Designing a nanobody against a Nocardioides DUF1905 protein

The target was a DUF1905 domain-containing protein from Nocardioides, possibly just one domain of it. Its binding site combined strands and loops, with aromatic side chains lying among polar ones.

Target sequence: MESAAAGGEPDGGGTWEFEAEPWPYETGSWVFVTLPEDVDEEVRLLSGPRRGFGSVRVEVSCGSSTWSTSVFPSADGFVLPLKAAVRRAELLEVGSPARFTLRLL

Starting nanobody: QVQLQESGGGLVQAGGSLRLSCAASGSISSIITSGWYRQAPGKEREFVAAIIIRGVLNYADSVKGRFTISRDNAKNTVYLQMNSLKPEDTAVYYCAVILVSRIDRPYWGQGTQVTVSS

Predicted complex (target, then binder):
């Protein structure tokens, strides 16, 4: 099986596979991952100029979960919110790296 | 349930200033993104300015250098300081927020009218 760990294969919608470590959002029980620099740069290139809130619509897979959401710009790159239901289903924990597949919508 | 209340709109001469406010109330979780859109008669709603996670600011090109977005976290209020107003800034201005608890769709305010006369 061909490895895609360093970055996904670009296509008409862009798809990436990466590892990232969940971190907690300051004011609540919400948790995010930050896209690795190489994935962040490619998402910026393929999603075009920043418009509106600057978020980019994506489909995300982790383990057996697949869901639609947005990645949001931050000082450290795009951040991906992790819903509580997904965190419970996939046993995602702050500080424990997990593998994600992200596709532009 | 979240409610957004805009205020500060009105009639102003070209070159003048207005400060819009948008107060959020109800079951407020953390706000991940807040900002302003506007809609002129006969046009689609267009982006004006946003504050994104941890203070990343984004402005439409047409307002850069003239408008400033800011936020008071203690009051759950976002502001739009509008300087050097032009007749083309005339529109209904809408506050929008994305809460961590509902990322898929913004909450929208009712809108406040801004009219800039020459």
């Amino acid at each position: 099986m061909e490895s895609a760990a360093a970055g996904g294969e670009p296509d008409g919608g862009g798809t990436w596979e990466f590892e990232a470590e969940p971190w907690p959002y300051e004011t609540g029980s919400w948790v995010f991952v930050t896209l690795p620099e190489d994935v962040d740069e490619e998402v910026r290139l393929l999603s075009g100029p920043r418009r509106g809130f600057g978020s980019v619509r994506v489909e995300v897979s982790c383990g057996s979960s697949t869901w639609s959401t947005s990645v949001f710009p931050s000082a450290d790159g795009f951040v991906l919110p992790l819903k509580a239901a997904v965190r419970r289903a996939e046993l995602l924990e702050v500080g424990s790296p997990a593998r994600f597949t992200l596709r532009l919508l | 349930q979240v409610q957004l209340q805009e205020s500060g709109g009105g009639l102003v001469q070209a070159g003048g200033s207005l400060r819009l406010s948008c107060a959020a109330s109800g079951s407020i979780s953390s706000i991940i993104t807040s900002g302003w859109y506007r809609q002129a008669p006969g046009k689609e709603r267009e982006f004006v300015a946003a504050i994104i996670i941890r203070g990343v600011l984004n402005y439409a090109d047409s307002v850069k250098g003239r408008f400033t977005i800011s936020r008071d976290n203690a009051k759950n209020t976002v502001y739009l300081q509008m300087n050097s107003l032009k007749p083309e800034d005339t529109a209904v201005y809408y506050c929008a927020v994305i809460l961590v608890s509902r990322i898929d769709r913004p909450y929208w305010g009712q809108g406040t009218q801004v009219t800039v006369s020459s």

On the target, the strands supplied F32, R57, S70, F72 and P73, and the loops W23, Y25, W30 and F53. Numbering is sequential along each chain and follows no antibody scheme. Every structure here was predicted, and every effect was computed from the modelled interface, not measured. Each design was built on and compared with the template, the best design so far.

1. I53F+V56Y changed two CDR2 residues: I53 lay against target Y25 and F32, and V56 against S74. Computed binding went up, making this the template. The binder's new F53 also reached W23, W30 and V79, while Y56 added P73. The rings probably covered more surface, though their contributions were not separated.

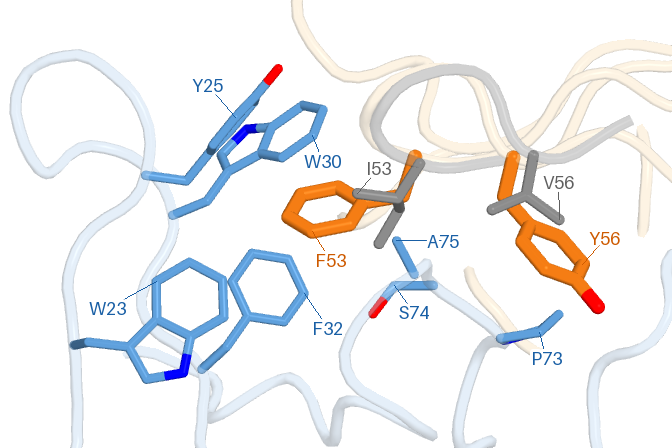
I53F+V56Y, with old side chains gray, new ones orange, and target residues including Y25, W30 and P73 blue. In every panel, a dashed line is a polar contact in that particular model; the text goes by what most predictions agree on, which may be fewer bonds.

2. A96Y+V100K altered CDR3, where A96 touched target F53 and V100 touched W30. Computed binding fell sharply. No reliable pose emerged, so crowding by tyrosine and a poorly placed lysine charge were only possible explanations.

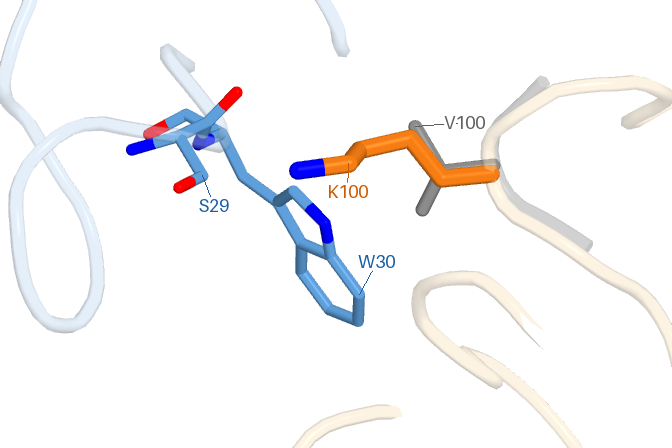
V100K laid onto the template's pose, near target S29 and W30.

3. I103T put a small polar residue where CDR3's isoleucine rested on target S70 and F72. Computed binding rose, and the replacement was kept. T103 preserved that packing and hydrogen-bonded to target R57 and to the side chain and backbone of S70. Its hydroxyl apparently suited this polar patch.

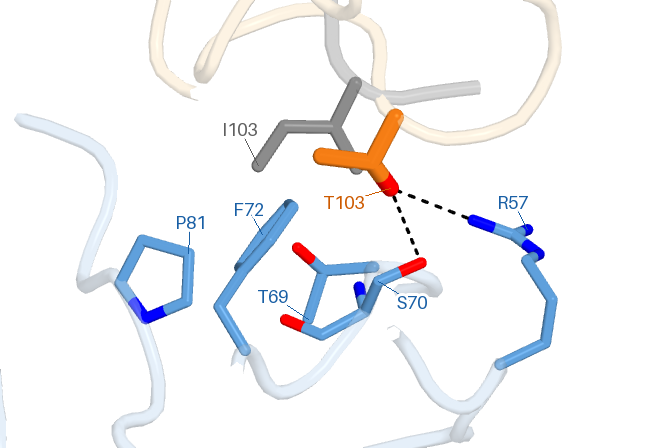
I103T beside target R57, S70 and F72.

4. V97M+T103F replaced a valine that grazed target F53 and the threonine bonded to R57 and S70. The result was a large drop in computed binding. M97 remained peripheral, while F103 met target W30, F72 and P81. That packing probably could not repay the lost hydrogen bonds.

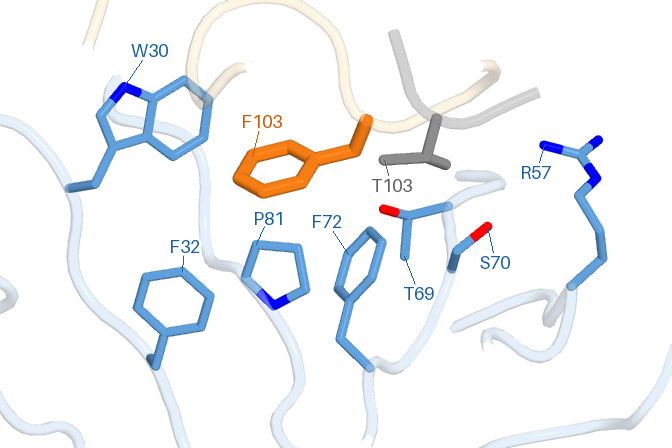
T103F among target W30, S70, F72 and P81.

5. In G35A+Y56H+V100I, the glycine had hardly reached target F53, the tyrosine had covered P73, S74 and A75, and the valine had touched W30 and P81. Computed binding held about level, and the template stayed. A35 met target F53 and I100 added F32, but H56 retained only P73, so gains and losses may have cancelled.

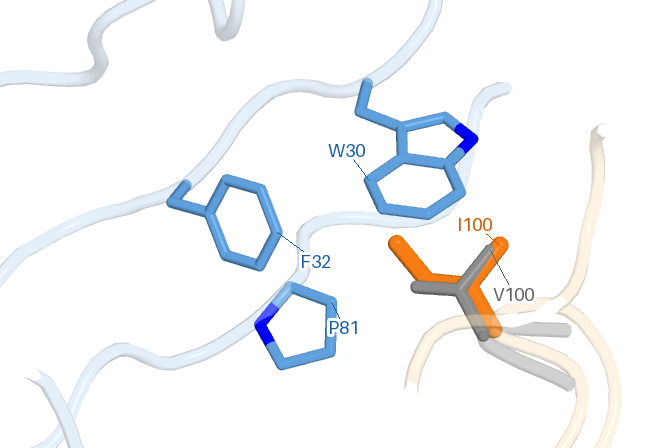
V100I beside target W30, F32 and P81.

6. S30N+F53I+N58R removed the binder's ring from target Y25, W30, F32 and V79, and changed two residues with faint contacts, S30 near W30 and N58 near the G52 loop. There was little change in computed binding, and nothing was kept. N30 hydrogen-bonded to target W30 and R58 to the G52 backbone, perhaps offsetting I53's loss of W30 and V79.

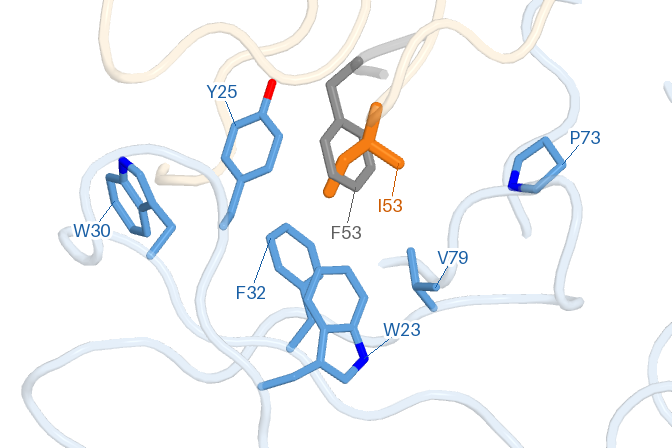
F53I among target W23, Y25, W30 and F32.

7. F53I+T103P took the same ring from its aromatic patch and replaced the threonine bonded to target R57 and S70. Computed binding went far down. I53 held only Y25 and F32, and P103 merely brushed S70 and F72. Losing the hydroxyl likely mattered, though F53I may have shared the blame.

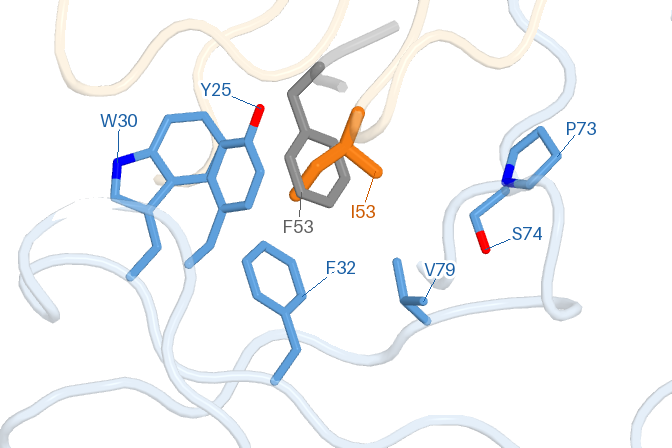
F53I near target Y25, W30, F32 and V79.

8. Y56R+T103L exchanged the tyrosine lying along target P73 to A75 and the threonine bonded to R57 and S70. This lowered computed binding. R56 scarcely reached A75, and L103 touched F72 and P81 without hydrogen bonds. Either loss could have been responsible.

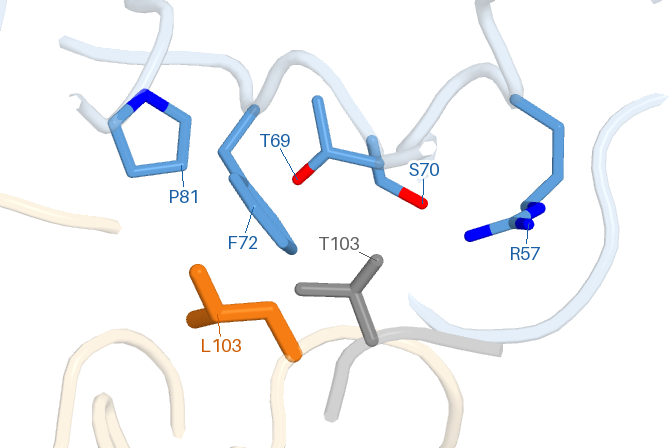
T103L beside target S70, F72 and P81.

9. T33V+N58R changed CDR1's T33, which rested on target F53, and N58, which skimmed the loop around it. Computed binding went up, and both entered the template. V33 added target F72, while R58 hydrogen-bonded to the backbone of G52 and F53 and lay against F53 and G54. Valine plausibly suited the aromatic surroundings, and arginine had the length to reach the loop.

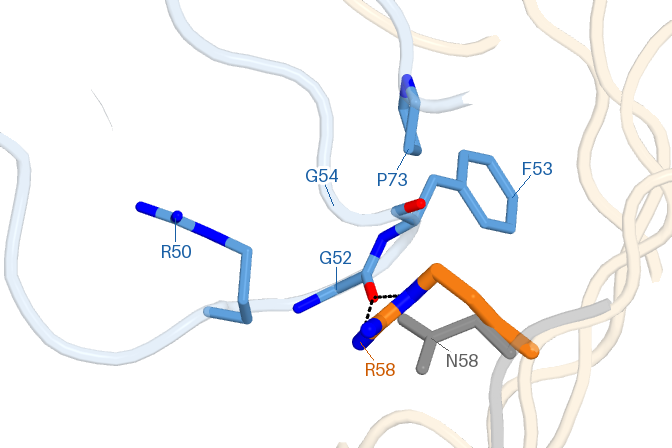
N58R beside target G52, F53 and G54.

10. G35I+Y56Q replaced the glycine at the fringe of target F53 and the tyrosine spanning P73 to A75. Computed binding dropped steeply. Q56 kept only S74. I35 met target F53, but binder Y37 lost that contact and R58 lost its bond to G52, suggesting that the added bulk displaced the loop.

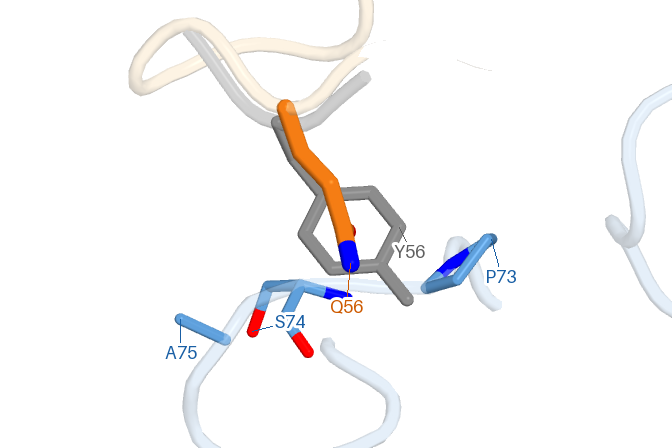
Y56Q beside target P73, S74 and A75.

11. I32Q+F53M altered two binder residues that shared target W30 and F32, with I32 also touching F72, and F53 also touching W23, Y25 and V79. A steep fall in computed binding followed. The pose was too uncertain to interpret, but adding polarity and removing a ring may have disrupted this hydrophobic cluster.

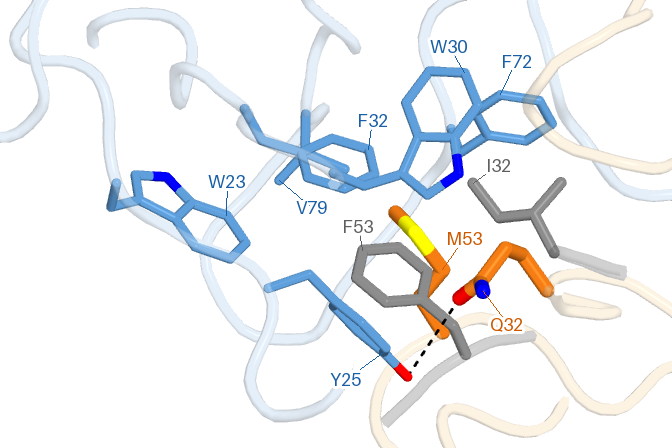
I32Q+F53M with target Y25, W30, F32 and F72.

12. S30N+I52S+T103V changed a serine grazing target W30, an isoleucine on P73 and the threonine bonded to S70. Computed binding declined. N30 stayed marginal, S52 made no lasting contact, and V103 touched T69, S70 and F72 without hydrogen bonds. Valine resembles threonine in shape, so the missing hydroxyl was a suspect, alongside the packing lost with I52.

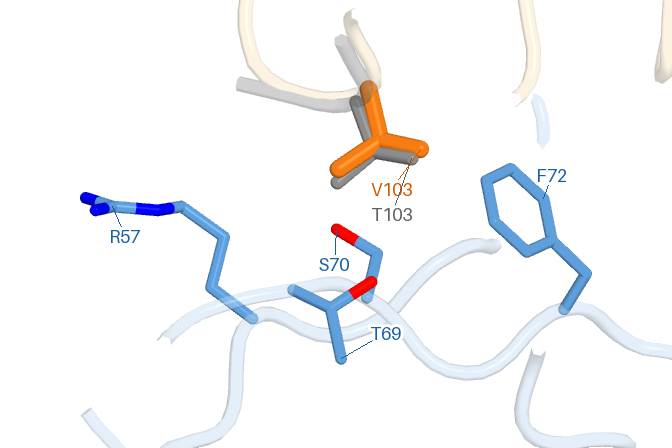
T103V among target R57, T69, S70 and F72.

13. Y56S alone shortened the side chain covering target P73, S74 and A75. It sent computed binding far down. S56 gained a hydrogen bond to the A75 backbone but gave up the packing, implying that the ring's broad surface was worth more.

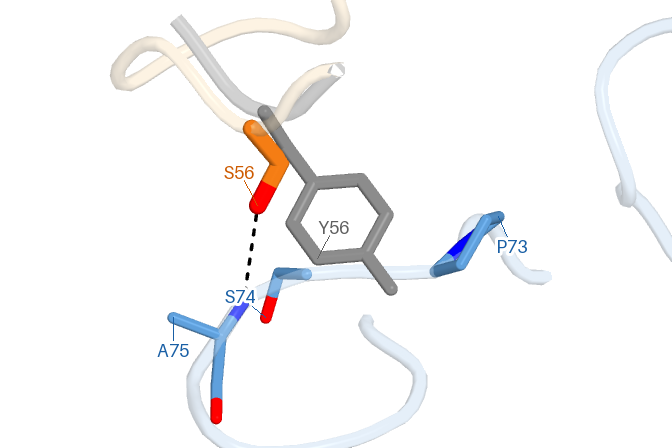
Y56S near target P73, S74 and A75.

14. S30N+I98V+P106L replaced the serine near target W30, an isoleucine on F53 and F72, and a CDR3 proline with no stable target contact. Computed binding increased, giving a new template. N30 remained marginal and V98 kept both partners, while L106 reached target F53. That added hydrophobic contact was a plausible cause, although no design isolated it.

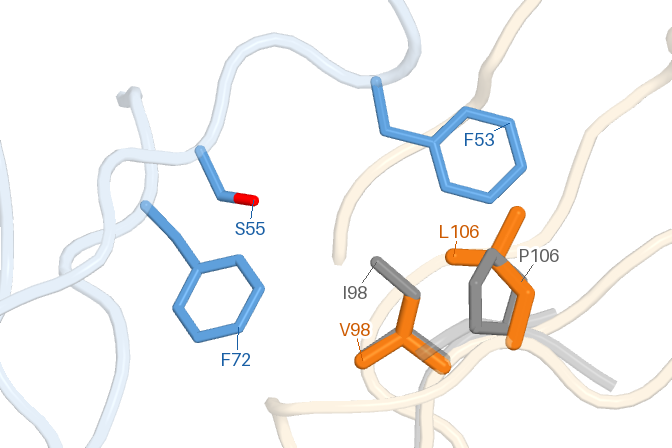
I98V+P106L around target F53, S55 and F72.

15. I32V+V98I trimmed the isoleucine touching target W30, F32 and F72 and enlarged the valine on F53 and F72. Computed binding went down. I98 had the same partners, but V32 retained only F72 and was probably too short. A salt bridge between binder R54 and target D76 also disappeared.

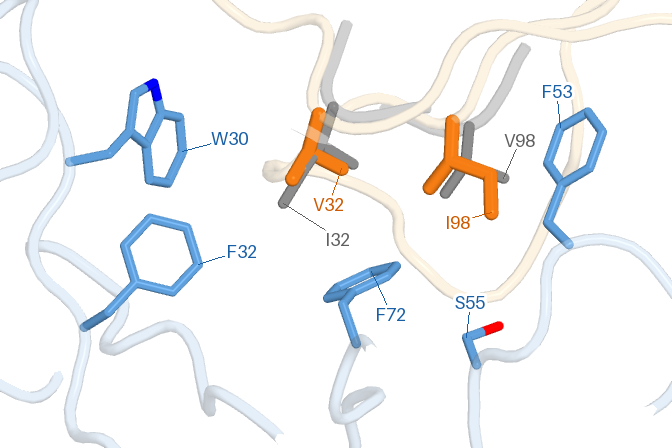
I32V+V98I among target W30, F32, F53 and F72.

16. I32Y placed a ring where isoleucine met target W30, F32 and F72. The loss in computed binding was large. Y32 kept those partners, so its own contacts did not explain the result. Binder A96 lost target F53 and V100 lost P81, hinting that the bulk shifted CDR3.

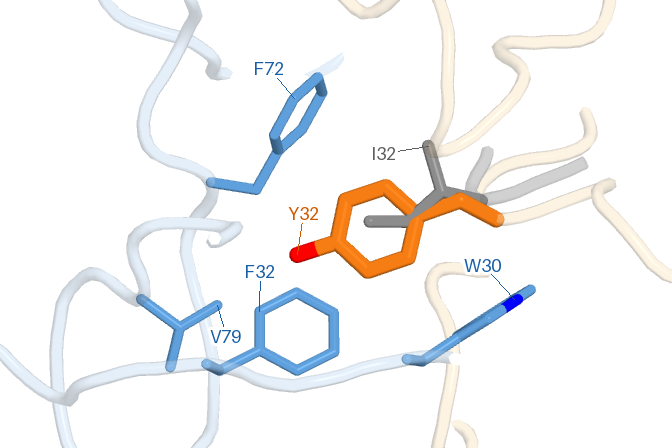
I32Y beside target W30, F32, F72 and V79.

17. I52G+Y56L+T103P replaced the isoleucine on target P73, the tyrosine along P73 to A75, and the threonine then bonded to R57, T69 and S70. Computed binding plunged. The glycine made no steady contact, L56 missed A75, and P103 hydrogen-bonded only through its backbone, to S70. These losses probably added up.

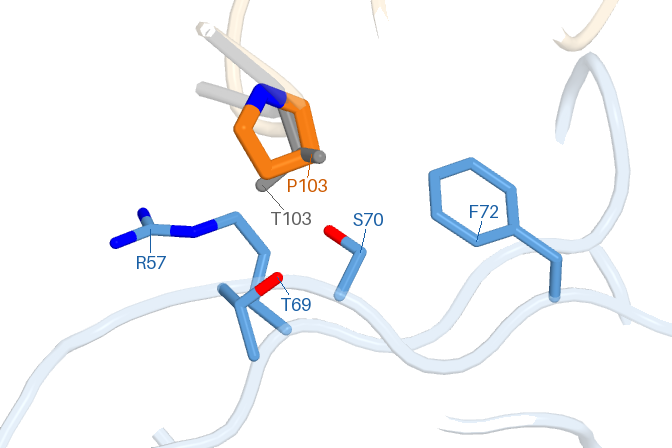
T103P near target R57, T69, S70 and F72.

Design 14 was the best overall, with computed binding far above the start and a confidently predicted interface. It carried S30N+T33V+I53F+V56Y+N58R+I98V+I103T+P106L.

Final nanobody: QVQLQESGGGLVQAGGSLRLSCAASGSISNIIVSGWYRQAPGKEREFVAAIIFRGYLRYADSVKGRFTISRDNAKNTVYLQMNSLKPEDTAVYYCAVVLVSRTDRLYWGQGTQVTVSS

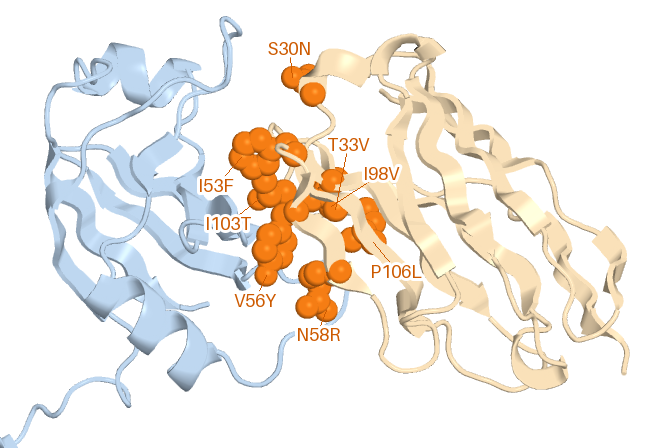
The final complex, with the target pale blue, the binder pale orange and the replaced side chains as orange spheres.

The predictions favored a largely hydrophobic pocket around target F53, formed by binder V33, Y37, F47, A50, A96, V98 and L106, with R58 bonding to the neighboring loop backbone. Against target W30 and F32, they favored phenylalanine at binder position 53 and a medium-sized aliphatic residue, isoleucine, at 32. The target's P73 to A75 stretch suited binder I52 and a ring at 56, while R54 paired with target D76. The polar patch at target R57, T69 and S70 preferred threonine's small, hydroxyl-bearing side chain at 103.

The clearest things to avoid, each tested alone, were serine at binder position 56 and tyrosine at 32. Combined replacements also argued, less directly, against removing the hydroxyl at 103, shrinking 32 or 52, and putting bulky residues at 35 or 96.